The target is an ABM domain-containing protein from a Candidatus Saccharibacteria bacterium.

Target sequence: MYRYIWKIKLKGGVTEQDLVDHWRESSTVLQEYPGALGTHLHRTRGEENSYFAVAEWESQAARDAMAEDVNAGVSDRSKRWLKFAKNDDFGLVDPRFAGEEIGVVLPKNQK

Starting nanobody, numbered sequentially along the chain: DVQLQASGGGSVQAGGSLRLSCVASQNVFRFIFVGWYRQVPGSQRERVALIIARETFYAGSVEGRFTISRDNAKNSIYLQMNNLKPEDSAVYYCRAQGDFVYWGQGTQVTVSS

Modelled complex:
Amino acid sequence: MYRYIWKIKLKGGVTEQDLVDHWRESSTVLQEYPGALGTHLHRTRGEENSYFAVAEWESQAARDAMAEDVNAGVSDRSKRWLKFAKNDDFGLVDPRFAGEEIGVVLPKNQK
Amino acid sequence: DVQLQASGGGSVQAGGSLRLSCVASQNVFRFIFVGWYRQVPGSQRERVALIIARETFYAGSVEGRFTISRDNAKNSIYLQMNNLKPEDSAVYYCRAQGDFVYWGQGTQVTVSS
Repeated sequence: MYRYIWKIKLKGGVTEQDLVDHWRESSTVLQEYPGALGTHLHRTRGEENSYFAVAEWESQAARDAMAEDVNAGVSDRSKRWLKFAKNDDFGLVDPRFAGEEIGVVLPKNQK
Repeated sequence: DVQLQASGGGSVQAGGSLRLSCVASQNVFRFIFVGWYRQVPGSQRERVALIIARETFYAGSVEGRFTISRDNAKNSIYLQMNNLKPEDSAVYYCRAQGDFVYWGQGTQVTVSS
């Protein structure tokens, strides 16, 4: 499990709903890539107009393959994603975290 | 860690040209977003030019005058600035986004009347 975390503070005039709508459409395209395991958008506690998302991938190699295809911009999938990314100016993104999961603890009675 | 080194700023008269360069310590310019931003004292940093994959985007105030380009073999991005105006005076920062966001240290552009 590889997780990629990004954070954004929205600029003036951009609403939470604007962010959610854009994120859902663009992320739906990214979830079509092999090894995508979902993504989750959150409000940042204690900071107004601040959000973060956690994307999950089977491996770093799987995410890197997605990023390379998107950056090349020639596949049908990458072209669909670019239609959303050109409007991705909601604010400046803070530094992110990325890494491999090295352990997990679950509840004994997890449903 | 990735470091970005911006250069090519300086003083020029209105109507003049400058070319900014940004060299990365690693191959980050093959990642999703690369671009140039600028900031004047007392203002927020603004996007000037952006490359997403094969597409370029410009702020309306510089469109037709500025050209962003990328040389992945040299780990570099460039900003050709033509027909410069006094309102283009700012510190210019390069930015690269892949797994992380990296900023250059900035290079000053000053355009005199």

All structures and binding outcomes here are computer predictions, not measurements.

Grafting R to K at position 30 and D to V at position 99 onto the starting nanobody improves its predicted grip. In CDR3, D99 forms a salt bridge with target R63 but sits near the like charge of target D64. V99 gives up both and keeps the backbone hydrogen bond and packing with target Y4, plausibly a better use of this spot. In CDR1, the backbone bond to target N71 passes from position 30 to 29. This variant becomes the parent, the best design so far and the base for further swaps.

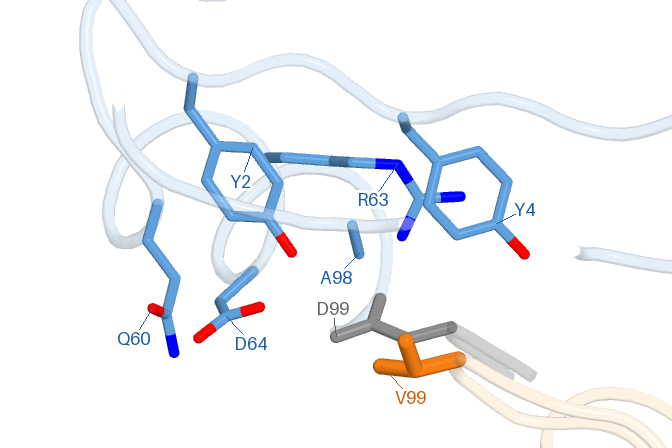
D to V at position 99 near target Y4, R63 and D64, with the old side chain gray, the new one orange and target residues blue. Only one of the repeated predictions is pictured each time, with dashes for its possible hydrogen bonds; a bond that most other predictions lack is treated as absent in the text.

The thing to know about F to S at position 29, I to L at 52 and R to Q at 54 is that together they strengthen the predicted interaction. In CDR2, L52 keeps the packing on target L82 and A85 and also reaches K86. Q54 hydrogen-bonds to the backbone of target A72, which arginine only grazes. S29 retains the bond to target N71, which needs only its backbone. The CDR2 fit may explain the gain, and all three swaps carry forward.

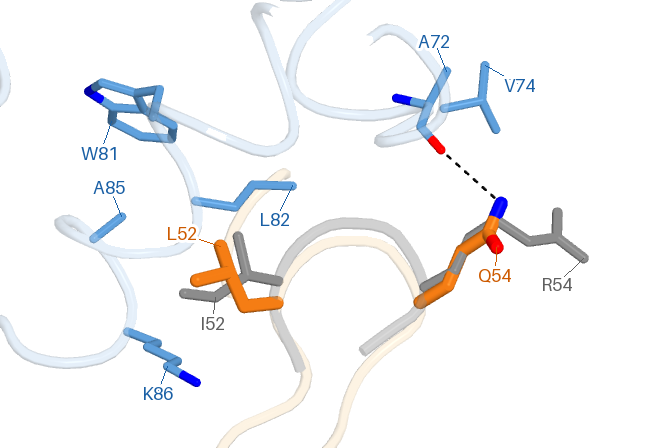
I to L at position 52 and R to Q at 54, near target A72, L82, A85 and K86.

Predicted affinity for the variant with F to D at position 57 and V to S at 101 stays about the same. F57 in CDR2 packs on target K86 and V101 in CDR3 on target P95, while their smaller, polar replacements only brush those residues. Neither packing contact seems essential. The parent stays.

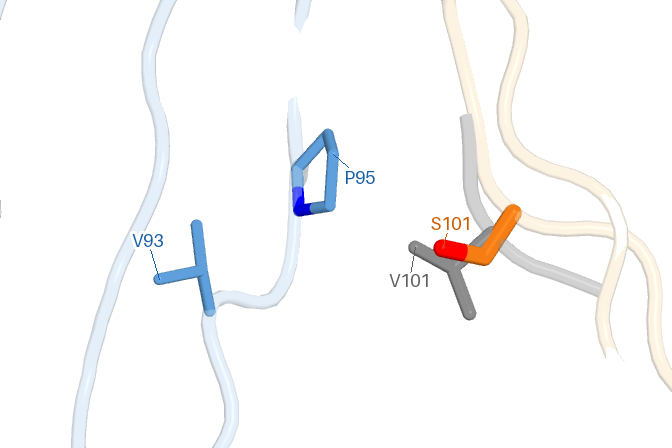
V to S at position 101, beside target V93 and P95.

If you make V to T at position 34 and Q to M at 97, predicted binding goes down. Position 34 in CDR1 has no lasting target contact either way, and M97 in CDR3 skims target V93 and P95 just as glutamine does. The contacts do not explain the drop, and the swaps are discarded.

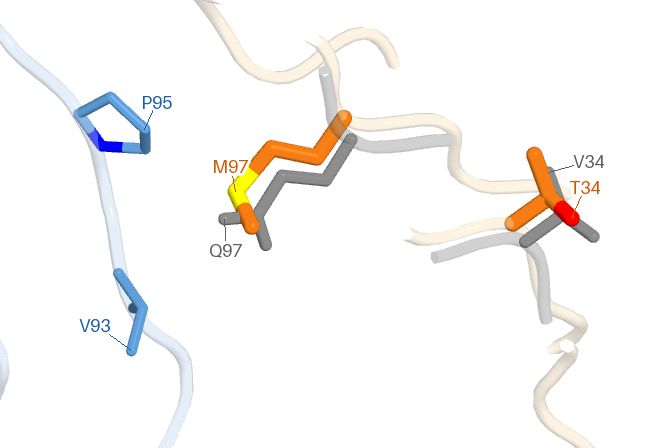
Q to M at position 97 and V to T at 34, with target V93 and P95.

Grafting I to G at position 32, A to V at 53 and F to I at 100 onto the parent greatly loosens its modelled grip. No reliable bound arrangement emerges. In the parent, I32 packs on target A67, V70 and N71, A53 on target L82, and F100 on target P95, F97 and A98. Removing a side chain, enlarging a small one and losing a flat ring could each spoil the fit.

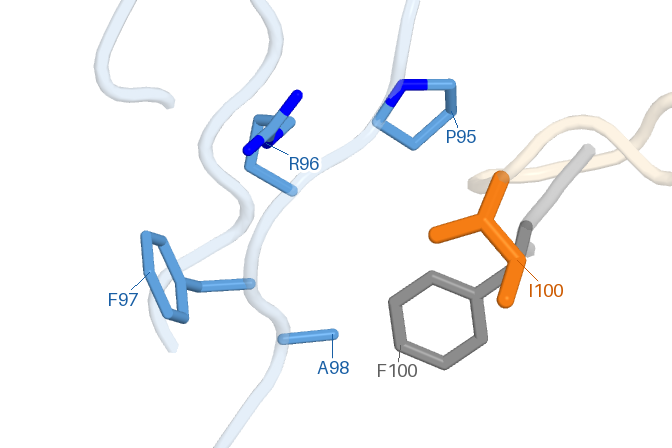
F to I at position 100, laid onto the parent's pose beside target P95, R96, F97 and A98.

The next step, F to V at position 33 with Q to L at 97, sharply weakens the predicted interaction. The binder again cannot be placed with confidence. The parent's F33, in CDR1, rests on target W81 and A85, while its Q97 only skims target V93 and P95. With no trustworthy new contacts to compare, neither swap can be singled out.

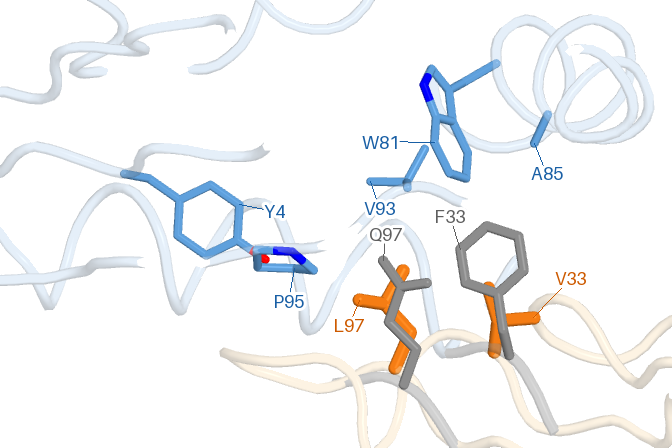
Q to L at position 97 and F to V at 33, with target Y4, W81, A85, V93 and P95.

Predicted affinity for the variant with F to D at position 57, V to D at 99 and V to S at 101 falls a long way. The swaps at 57 and 101 were neutral as a pair, so this step isolates D99 as costly in that setting. It regains the salt bridge with target R63, but stops packing on Y4 and sits near D64 again. Lost packing and charge repulsion probably outweigh the bridge.

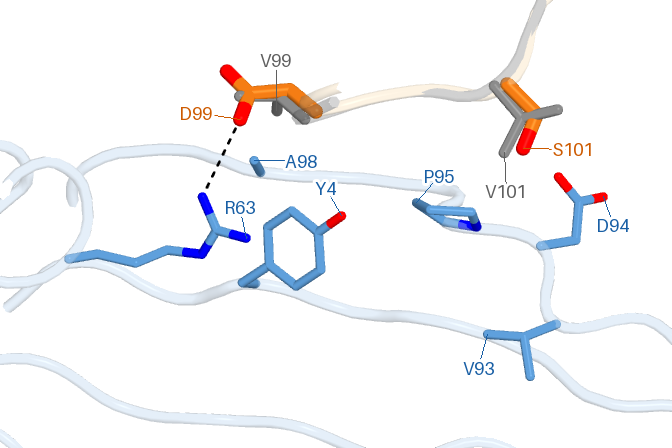
V to D at position 99 and V to S at 101, with target Y4, R63, V93 and P95.

Make S to R at position 29 and V to T at 101, and expected binding goes down. R29 loses the backbone bond to target N71, and T101 only grazes target V93 and P95, where valine packs on P95. Binder I32 and F33 also lose some packing, so the long arginine may be unsettling CDR1. The parent is kept.

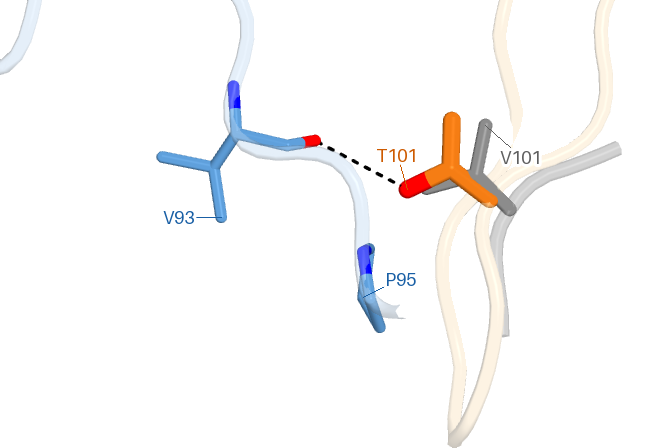
V to T at position 101, next to target V93 and P95.

Grafting on I to L at position 32, F to E at 33 and F to D at 57 loosens the predicted grip severely. The variant has no dependable pose. In the parent, these positions pack on target A67, V70 and N71, on W81 and A85, and on K86, respectively. Which change matters, or whether only the combination does, cannot be read from this step.

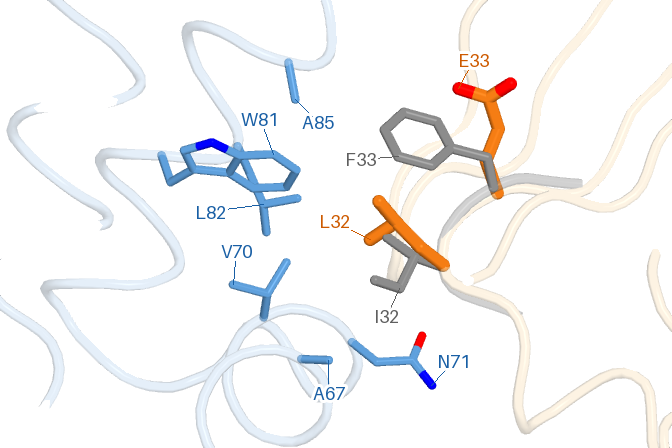
I to L at position 32 and F to E at 33, laid onto the parent's pose near target V70, N71, W81 and A85.

Together, Q to R at position 54 and V to D at 99 weaken the modelled interaction. Both restore starting residues. R54 loses the hydrogen bond to the backbone of target A72. D99 again trades packing on target Y4 for a place by R63 and D64, and binder F100 slips off target P95. This fits a preference for valine at 99, though arginine may share the blame.

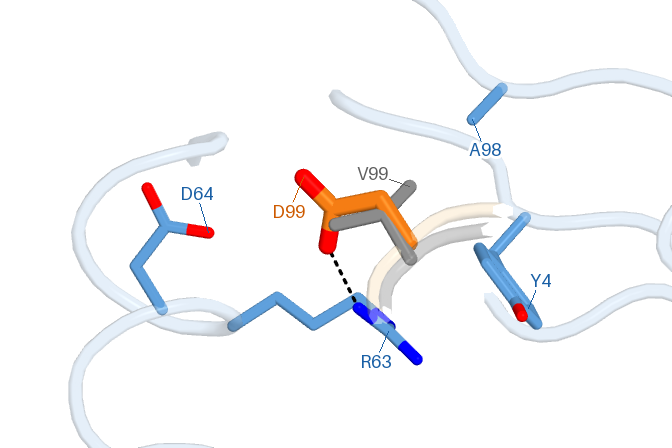
V to D at position 99, among target Y4, R63, D64 and A98.

Predicted affinity for the variant with F to Y at position 33 and F to W at 100 drops steeply. Y33 loses the packing on target W81 and A85. W100 keeps target P95, F97 and A98 and adds R96, yet that wider reach does not rescue the pair. The larger side chains may shift the loops, but the contacts leave the size of the loss unexplained.

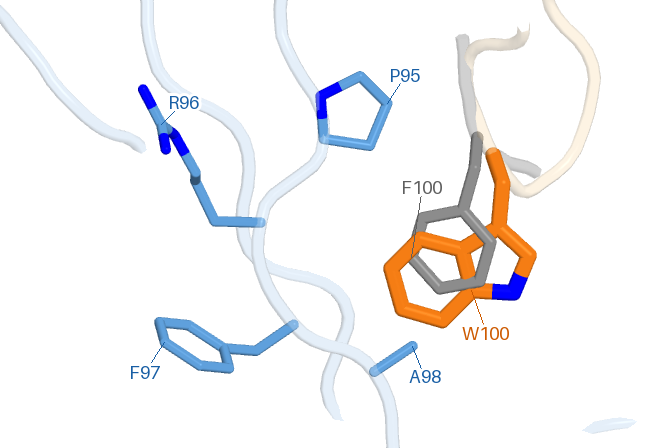
F to W at position 100, against target P95, R96, F97 and A98.

If you make I to A at position 32, G to I at 98 and F to Y at 100, predicted binding goes far down. No convincing complex forms. Alanine shortens a side chain that packs around target V70, isoleucine adds bulk where glycine lies near target Y4, and tyrosine brings a hydroxyl to the largely nonpolar patch at target F97. Any of these could be responsible.

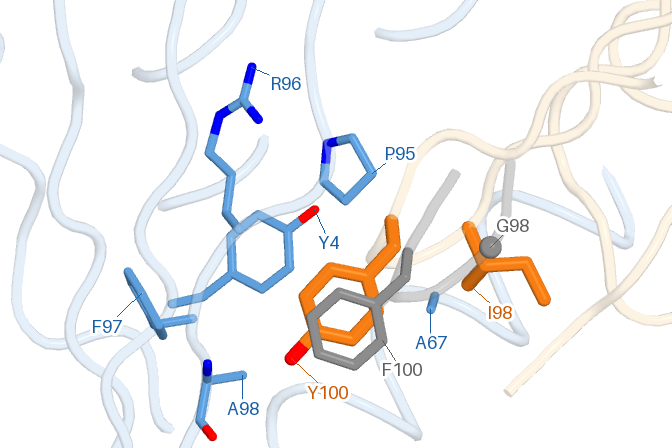
F to Y at position 100 and G to I at 98, with target Y4, P95, F97 and A98.

Grafting I to L at position 32, F to E at 33 and T to P at 56 onto the parent greatly improves its predicted grip. L32 moves from the patch around target V70 onto W81, which E33 vacates. The backbone bond to target N71 returns to position 30, and framework Q44 reaches target L10 and K11. Position 56 makes no steady contact before or after, but proline may stiffen CDR2. The same swaps at 32 and 33 fared badly alongside D57 and without P56, so context matters. This is the new parent.

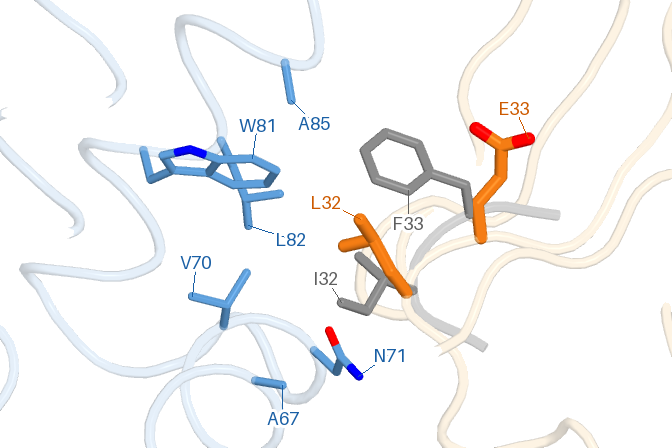
I to L at position 32 and F to E at 33, near target A67, V70, N71 and W81.

The pairing of Q to H at position 54 with Q to L at 97 weakens the predicted interaction. In this parent, Q54 hydrogen-bonds to the backbone of target N71 and packs on A72, whereas H54 hardly reaches either. L97 gains packing on target P95, which apparently does not compensate. Glutamine's flexible amide may suit position 54 better than a ring. Neither swap is kept.

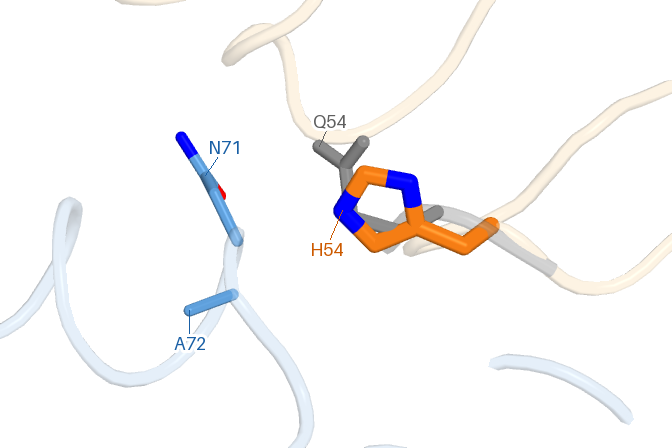
Q to H at position 54, beside target N71 and A72.

Predicted affinity for the variant with F to I at position 57 and V to S at 101 goes up. I57 packs on target K86, which F57 only brushes in this parent, and binder E55 gains a salt bridge to the same lysine. S101 loosens contact with target P95, but binder Q97 now packs there and F100 extends to target R96. Engaging both the hydrocarbon stem and the charged tip of that lysine plausibly helps. Both swaps join the parent.

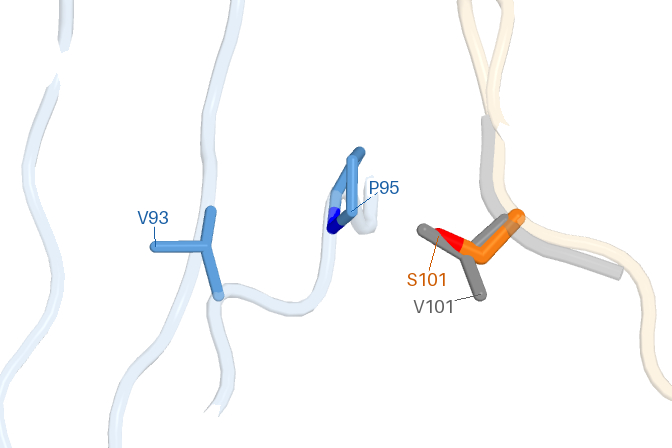
V to S at position 101, near target V93 and P95.

With F to T at position 31, L to N at 52 and S to N at 101, expected binding falls heavily. The binder's placement becomes uncertain. F31 in CDR1 and S101 touch the target only lightly, whereas L52 packs on target L82, A85 and K86. A polar amide on that greasy patch is the likeliest cause, though it is not tested alone.

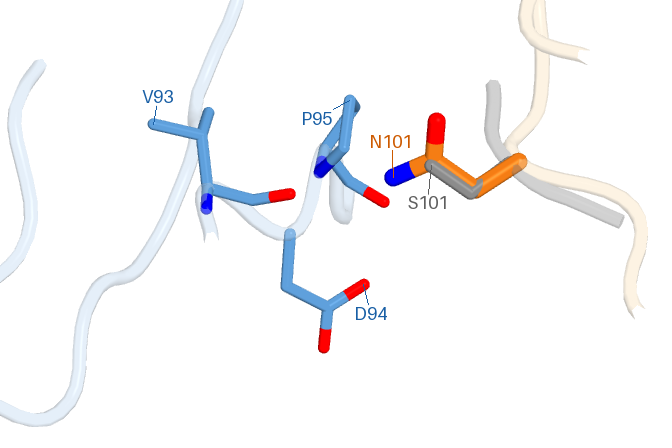
S to N at position 101, laid onto the parent's pose beside target V93, D94 and P95.

Grafting on F to Y at position 31, L to F at 52 and V to A at 99 greatly loosens the predicted grip. No pose can be trusted here. The parent's F31 only grazes target N71, so suspicion falls on the other swaps: phenylalanine may crowd target L82 and A85, and alanine offers less surface to target Y4.

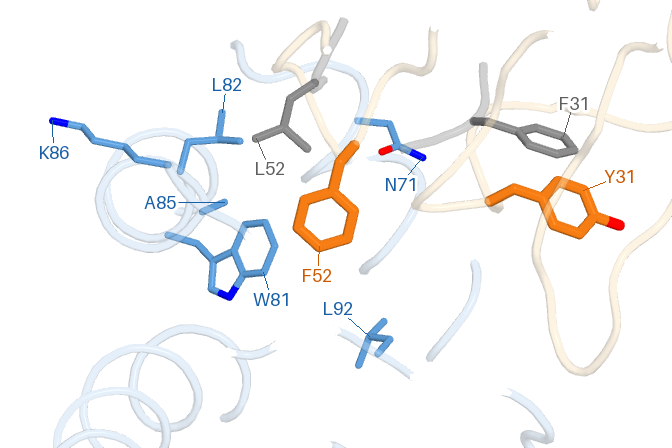
L to F at position 52 and F to Y at 31, with target N71, L82, A85 and K86.

The combination of L to I at position 52 and V to E at 99 weakens the computed interaction. I52 keeps target K86 but loses L82 and A85, and binder Q54 loses its bond to target N71. E99 keeps its hold on target Y4, hydrogen-bonds to Y2 and forms a salt bridge with R63, yet also lies near D64. Its extra contacts seem not to offset that like charge and the poorer CDR2 fit. The parent stands.

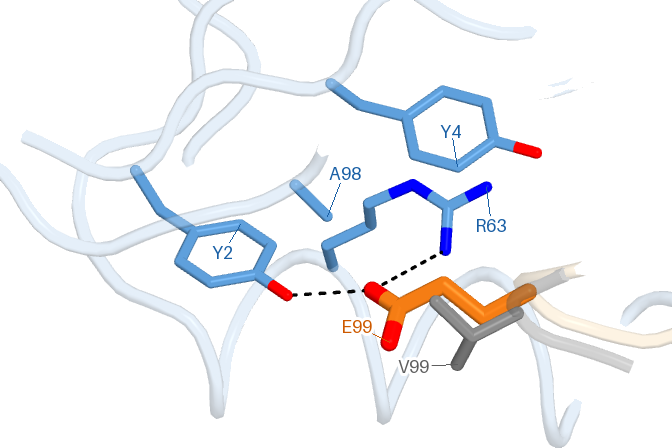
V to E at position 99, with target Y2, Y4, R63 and A98.

The best design overall carries S29, K30, L32, E33, L52, Q54, P56, I57, V99 and S101. It has a confidently modelled interface and is predicted to bind far better than the start.

Final sequence: DVQLQASGGGSVQAGGSLRLSCVASQNVSKFLEVGWYRQVPGSQRERVALILAQEPIYAGSVEGRFTISRDNAKNSIYLQMNNLKPEDSAVYYCRAQGVFSYWGQGTQVTVSS

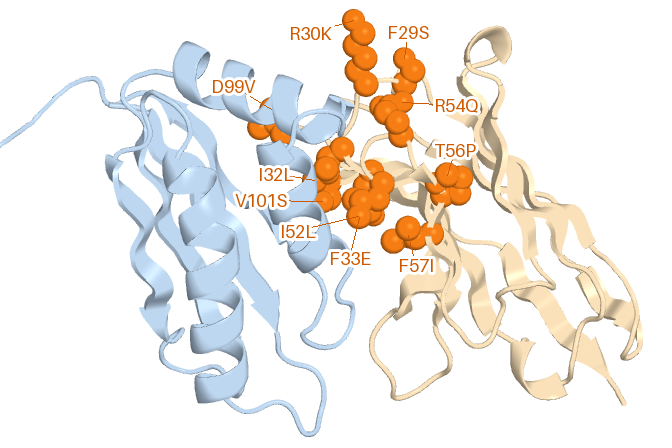
The final complex, with the target pale blue, the binder pale orange and side chains that differ from the start as orange spheres.

The predictions favor nonpolar packing edged with hydrogen bonds to the target's backbone, though most residues are judged only in combination. On the helical side, they favor binder L32 on target W81, L52 across target L82, A85 and K86, and a small A53 beside it. Binder Q54 and the backbone at position 30 bond to target N71, while binder I57 and E55 engage target K86. On the strands, they favor V99 against target Y4 and F100 along target P95 to A98. Framework Y37 and W103 cover target L92, and framework R47 pairs with target D88.

The predictions argue against an acid at 99, near target D64, even when it gains a salt bridge. Every variant that replaces L52, Q54 or F100 also fares worse, always in the company of other swaps. Position 101 can be small and polar, and position 33 need not touch the target when it accompanies L32 and P56.